Substitution analysis of a minibinder against a Thalassotalea dienelactone hydrolase domain-containing protein

Target sequence: MFNKHIVLSDIFGRTGALEKFVDALPFSSIIVDPYNGKKMTFADEQQAYQYFTEHVGLEAYTEKLHQVLLNTNYNVQLIGFSVGASIIWRISDRHYEGIIQNAFLFYGSQIRHSLDIEPTFTVNVICPIKERHFDITAFKLAITDKNKVNIIQSHYLHGFMNECSTNFDLEGYRKFKQFIVKYSTDPNIISGI

Starting minibinder, the initial reference: MPKMSEDYSNMVEDIGYLLPRIKGRLEEHVRKHGATFDKIMDFLRKNATEEELEDVKDYKANV

Predicted structure:
Amino acid sequence: MFNKHIVLSDIFGRTGALEKFVDALPFSSIIVDPYNGKKMTFADEQQAYQYFTEHVGLEAYTEKLHQVLLNTNYNVQLIGFSVGASIIWRISDRHYEGIIQNAFLFYGSQIRHSLDIEPTFTVNVICPIKERHFDITAFKLAITDKNKVNIIQSHYLHGFMNECSTNFDLEGYRKFKQFIVKYSTDPNIISGI
Amino acid sequence: MPKMSEDYSNMVEDIGYLLPRIKGRLEEHVRKHGATFDKIMDFLRKNATEEELEDVKDYKANV
């Protein structure tokens, strides 16, 4: 049974919606975000995207996760959303004394830029029904035969787990919360999702 | 030539995929002027159709 999680935010950072998601899980969890815990007041996606790319970026957010993991002395599961999923992928070929039991990577579109990474722990890649800015079929083919990768096709759009997103889907949200909870008690249930 | 961050390099690649009609012109603009968010968006405002600009708006939600 896996009782502890580290949750990696999207580019909006630590939000009330993300805190609500974490609080609904029966686990001891921490949130890692690009902005050192500061709650940002972005007006829209463009402002958040511009701020992230100008002031943080993939490399710095990846390094932040790396430092958190180096200082973690207990077994964890990782949960990442969007860019948060992508930085989990970016560190997944590294070794952290075996503390990372597995990970859930929700709609990590930036994973496609690091396809040669071979994960050392199990990653569950939850794919949205569509993405327009890259060939998602080619992406799935590129990672499907990797030893530690499970591809889980969802019927939902990018952002479906985020209550503040226009793409939020209550059915998908409940389904994948339940999946995380059940997987944490029995990792063999992946075939039932 | 100005160096381009990984994030802006990824942005140019993704917009080029999304907007194949103007991909070559975007890449040439970036080679000549570098890539920052404002420079990329200024290029798009001047060269993309309204339909193409809507597609870029949706893209920013999905990073």

All structures and binding effects described here come from computation, not from measurement.

Mutant 1. Introducing Y59->E into the binder greatly decreases its predicted affinity for the target. In the reference, Y59 on helix 4 hydrogen-bonds to target Y49 and rests against target H133. The mutant yields no reliable model of the complex, so its contacts are unknown. A small, charged glutamate is probably a poor substitute for a ring between these aromatic neighbours. The reference stands.

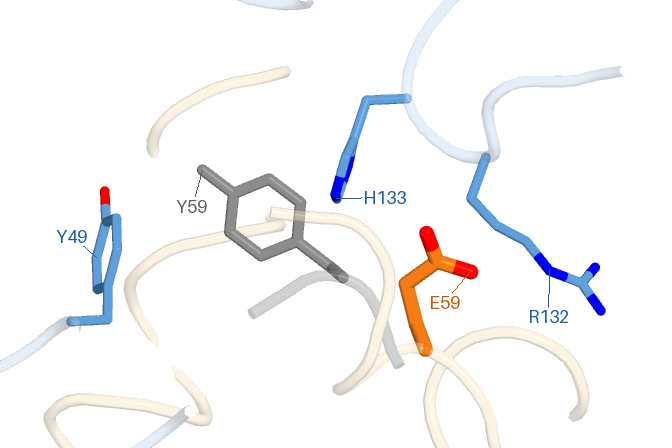
Binder Y59->E near target Y49, R132 and H133, with the old side chain in gray, the new one in orange and target residues in blue. In every panel, a dashed line is a polar contact in that particular model; the discussion ignores those that don't recur across predictions.

Mutant 2. Under N10->D, the computed affinity hardly moves. Binder N10, on helix 1, hydrogen-bonds to target Q110 and H113, whereas the similarly shaped aspartate only grazes H113. Nearby contacts shift as well: binder Y8 gains a hydrogen bond to target E54, while binder E6 loses its salt bridge with target R90. Gains may offset losses, or the asparagine's hydrogen bonds may contribute little. The replacement is not retained.

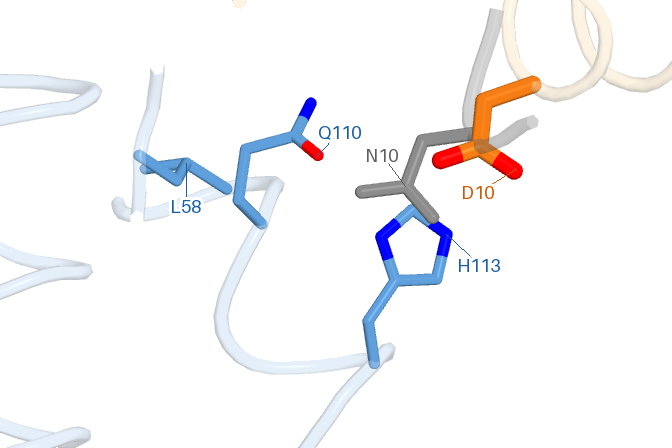
Binder N10->D with target L58, Q110 and H113.

Mutant 3. The form of the binder carrying M11->K and L18->V is predicted to grip the target far less tightly. Both residues belong to helix 1, where M11 lies against target Y49 and L18 against target R132. No dependable pose emerges for the mutant. Lysine puts a charge in place of a nonpolar contact, and valine is shorter than leucine and less suited to a helix. Either could be responsible, since they are changed together. Neither is kept.

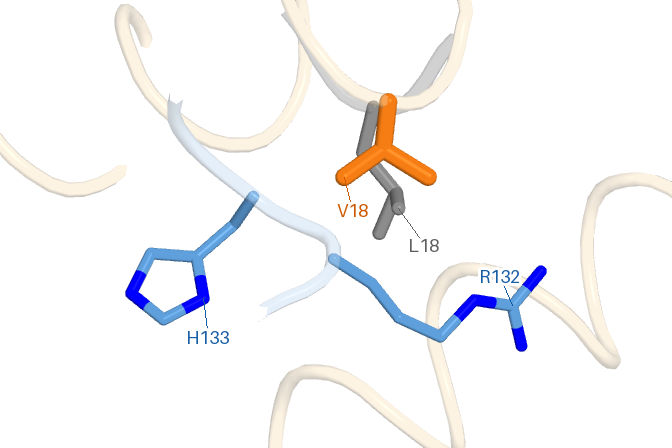
Binder L18->V with target R132 and H133.

Mutant 4. Swapping in D55->T is expected to leave an about equally good binder of the target. Binder D55, on helix 4, forms a salt bridge with target R132, while threonine makes no lasting contact with the target. The bridge therefore appears dispensable, as is common for charge pairs that water can solvate nearly as well when apart. The reference keeps D55.

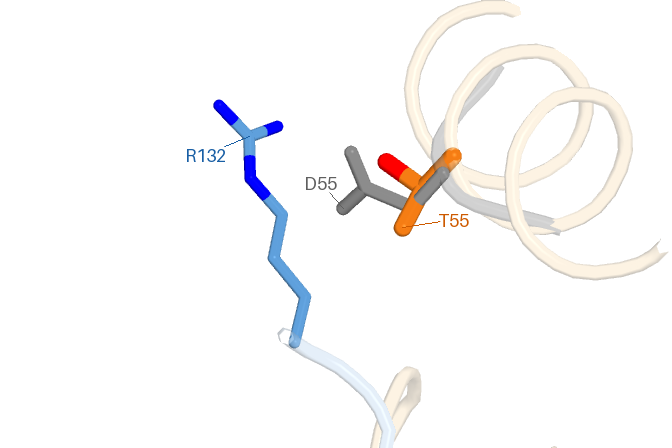
Binder D55->T with target R132.

Mutant 5. After D14->Y, the modelled affinity for the target is much lower. Binder D14, on helix 1, pairs with the positive charge of target R112 and sits against target H133. The tyrosine mutant cannot be placed on the target with confidence. The replacement both removes a charge and adds a large ring, which may not fit here, and this mutant alone cannot separate the two effects. It is set aside.

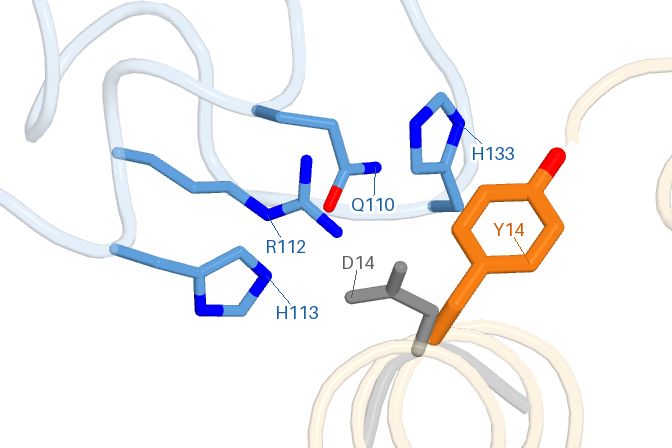
Binder D14->Y, overlaid on the reference pose, with target Q110, R112, H113 and H133.

Mutant 6. Introducing D14->V into the binder leaves its predicted affinity essentially unchanged. Valine gives up the salt bridge with target R112 but still touches target H133. Along the same helix, binder S5 and Y8 gain hydrogen bonds to target E54, while the bridge from binder E6 to target R90 and some contacts of binder D7 disappear. Because a compact, uncharged residue is tolerated, the penalty for tyrosine more likely reflects its bulk than the missing charge. D14 stays in the reference.

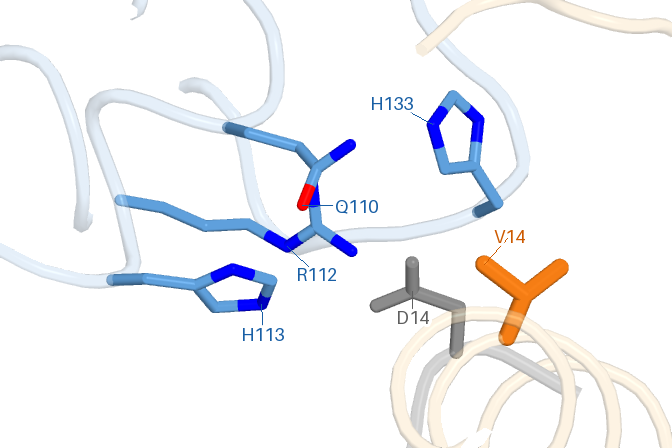
Binder D14->V with target Q110, R112, H113 and H133.

Mutant 7. Under E6->N, the computed affinity moves downward. Binder E6, near the start of helix 1, lies along target L58 and forms a salt bridge with target R90. The shorter, neutral asparagine keeps neither interaction. Mutants 2 and 6 lose the bridge without a net penalty, though both gain contacts elsewhere, so glutamate's reach to L58 may matter alongside its charge. The reference is unchanged.

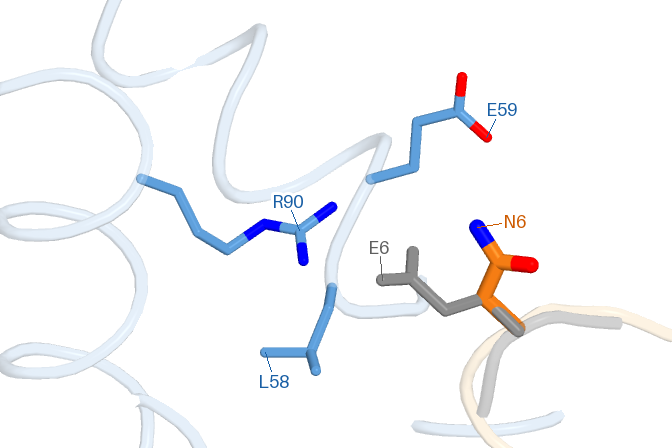
Binder E6->N with target L58, E59 and R90.

Mutant 8. The Y17->S form of the binder is predicted to grip the target less tightly. From helix 1, Y17 spreads across the target loop running from R132 to D135 and hydrogen-bonds to the backbone of D135. Serine has no persistent contact there. Binder M11, D14 and L18 also lose packing against the target, although D14 gains a hydrogen bond to target H113. The ring thus seems both to cover the loop and to help seat its own helix. Y17 is retained.

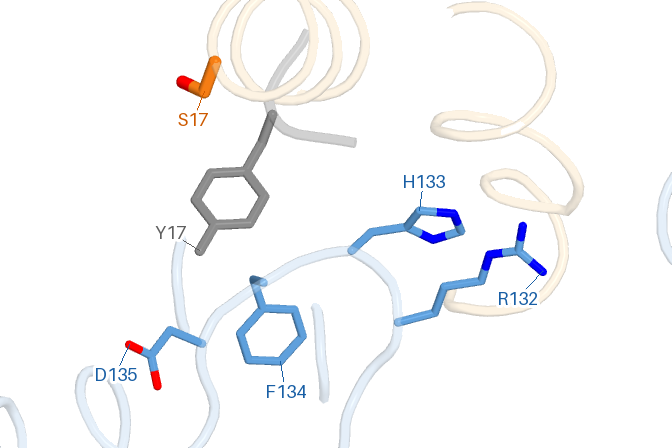
Binder Y17->S with target R132, H133, F134 and D135.

Mutant 9. Swapping in L18->W is expected to leave a far weaker binder of the target. Leucine nestles against target R132, but with tryptophan no trustworthy arrangement of the complex is obtained. The rigid indole may be too large for the space beside this target loop. Valine at this position also belongs to a much weaker mutant, which would fit a preference for leucine's size, although M11->K confounds that comparison. L18 remains.

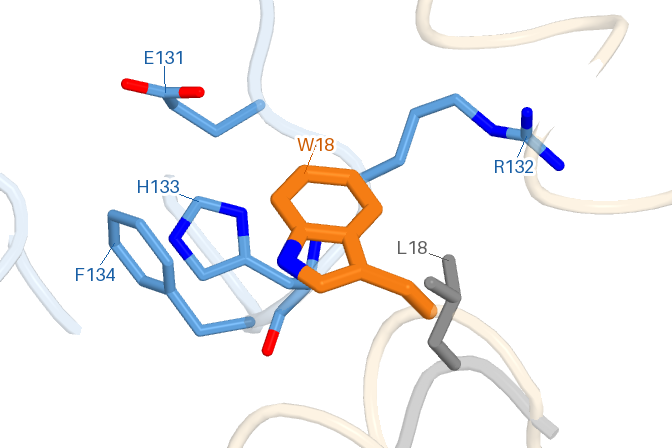
Binder L18->W, overlaid on the reference pose, with target E131, R132, H133 and F134.

Mutant 10. After N10->S and F37->Q together, the modelled affinity is much lower, and the binder's placement becomes uncertain. In the reference, N10 hydrogen-bonds to target Q110 and H113, and F37 on helix 3 covers Q46, Y49 and Q50 of a target helix. Mutant 2 shows that the N10 hydrogen bonds can be spared, making loss of the phenyl ring the likelier cause. Neither replacement is tested alone, however, and neither is carried forward.

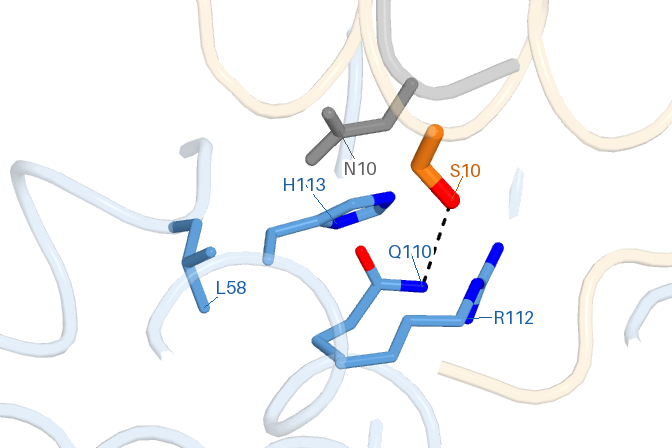
Binder N10->S with target L58, Q110, R112 and H113.

Mutant 11. Introducing Y59->W into the binder increases its predicted affinity for the target. Tryptophan no longer makes tyrosine's hydrogen bond to target Y49, but lies against both Y49 and H133. The gain comes despite lost packing between binder D7 and target L58, and between binder Y17 and target D135. Taken with mutant 1, this suggests that the site values a broad aromatic surface more than a hydrogen-bonding group. This mutant becomes the reference.

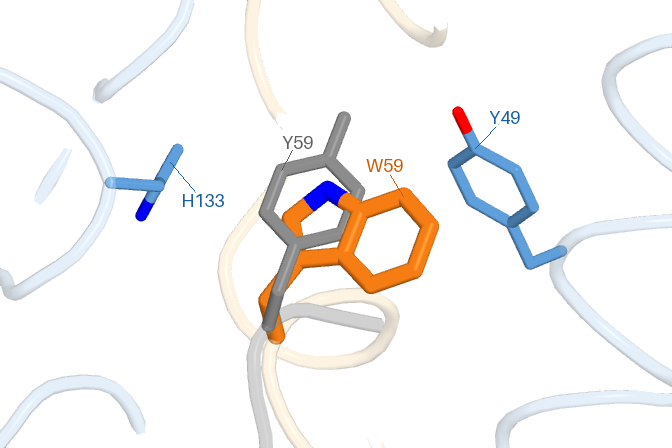
Binder Y59->W with target Y49 and H133.

Mutant 12. Under D7->H, the computed affinity moves sharply downward. Binder D7, on helix 1, touches target T53 and G57 and hydrogen-bonds to the backbone of target L58. Histidine preserves these interactions and adds packing against L58. Elsewhere, binder E6 loses touch with L58 and binder N10 loses its hydrogen bond to target Q110, while Y17 and K60 of the binder gain contacts. These mixed changes do not explain so large a drop. The reference keeps D7, along with W59.

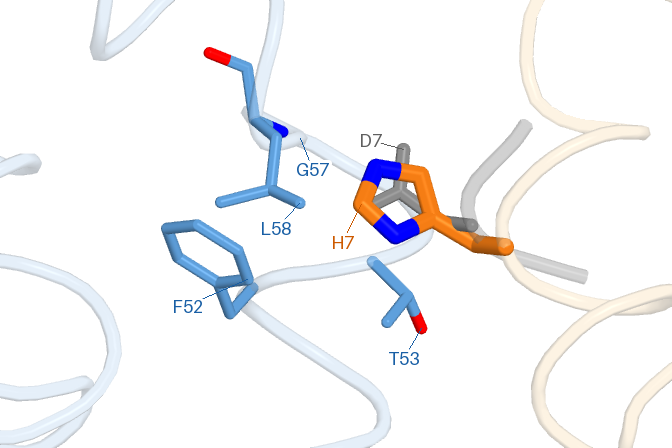
Binder D7->H with target F52, T53, G57 and L58.

Mutant 13. The form of the binder carrying E6->R and E13->K is predicted to grip the target less tightly. Arginine at position 6 loses the contact with target L58 and sets a positive charge near target R90, where there was a salt bridge. Further along helix 1, E13 only brushes target H113, and lysine makes no stable contact. Repulsion from R90 is a plausible cause, consistent with the preference for glutamate in mutant 7, but E13->K may also contribute. Both replacements are dropped.

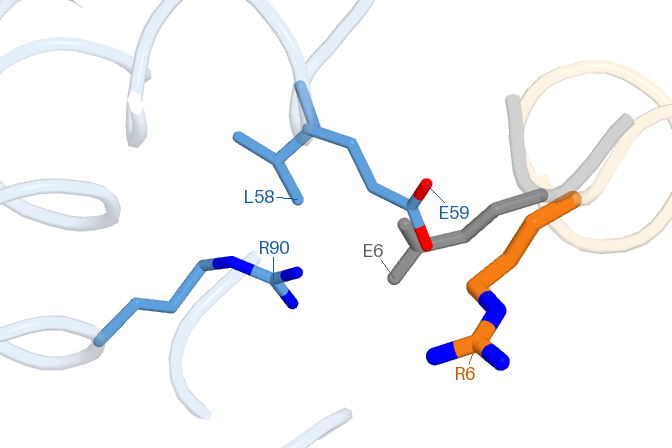
Binder E6->R with target L58, E59 and R90.

Mutant 14. Swapping in E6->T is expected to leave a weaker binder of the target. Threonine finds a hydrogen bond to target E59 but gives up the interactions with target L58 and R90. Binder D7 regains contact with L58, while binder V63 loses contact with target I11. As with asparagine, a short polar side chain seems unable to stand in for glutamate's combined length and charge. The reference is unchanged.

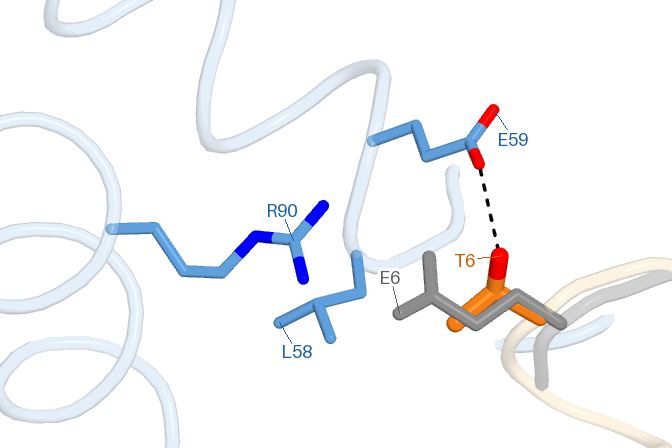
Binder E6->T with target L58, E59 and R90.

Mutant 15. After L19->N and K60->M together, the modelled affinity for the target is higher. Binder position 19 lies in a loop and makes no sustained target contact as either residue. On helix 4, methionine rests against target Q46 and Y49 as lysine does, but without a charge, which may suit this neutral patch. Binder D7 also gains contact with target L58, Y8 a hydrogen bond to target T53, and E13 closer packing with target H113. An indirect effect of L19->N is possible, so the credit cannot be divided. Both replacements enter the reference.

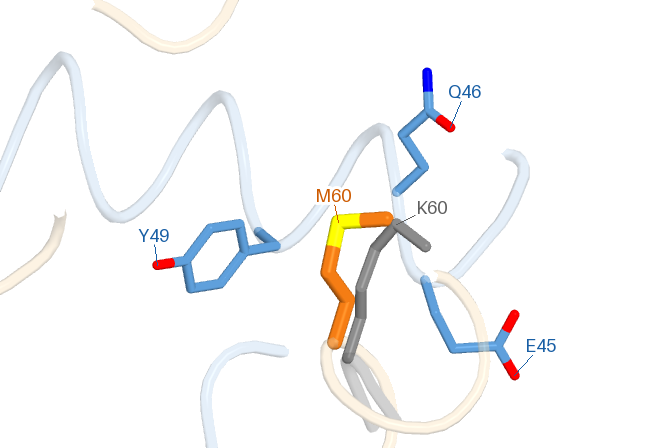
Binder K60->M with target E45, Q46 and Y49.

The best design is mutant 15, which carries L19->N, Y59->W and K60->M. It has a confidently modelled interface and is predicted to bind far better than the starting minibinder.

Final sequence: MPKMSEDYSNMVEDIGYLNPRIKGRLEEHVRKHGATFDKIMDFLRKNATEEELEDVKDWMANV

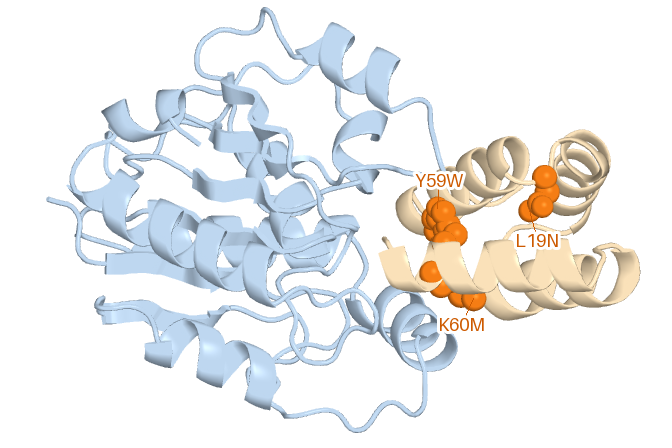
The whole final complex, with the target in pale blue, the binder in pale orange and side chains that differ from the start as orange spheres.

For this target, the predictions favor aromatic and nonpolar side chains around target Y49 and the loop containing target H133. Binder position 59 does best with tryptophan touching both residues, and position 17 does better with tyrosine than serine over the loop. Leucine suits position 18, beside target R132. Binder M11, F37 and M60 also surround Y49, although the support for each comes only from double mutants. Near the start of helix 1, the predictions favor glutamate at position 6, reaching target L58 and R90, and aspartate at position 7, against the L58 backbone.

Other polar contacts look more negotiable: binder N10->D, D14->V and D55->T each give up hydrogen bonds or a salt bridge with little predicted effect. The changes to avoid, by these predictions, are large rings at binder positions 14 and 18, histidine at 7, glutamate at 59, serine at 17, and short neutral or, less certainly, positive side chains at 6.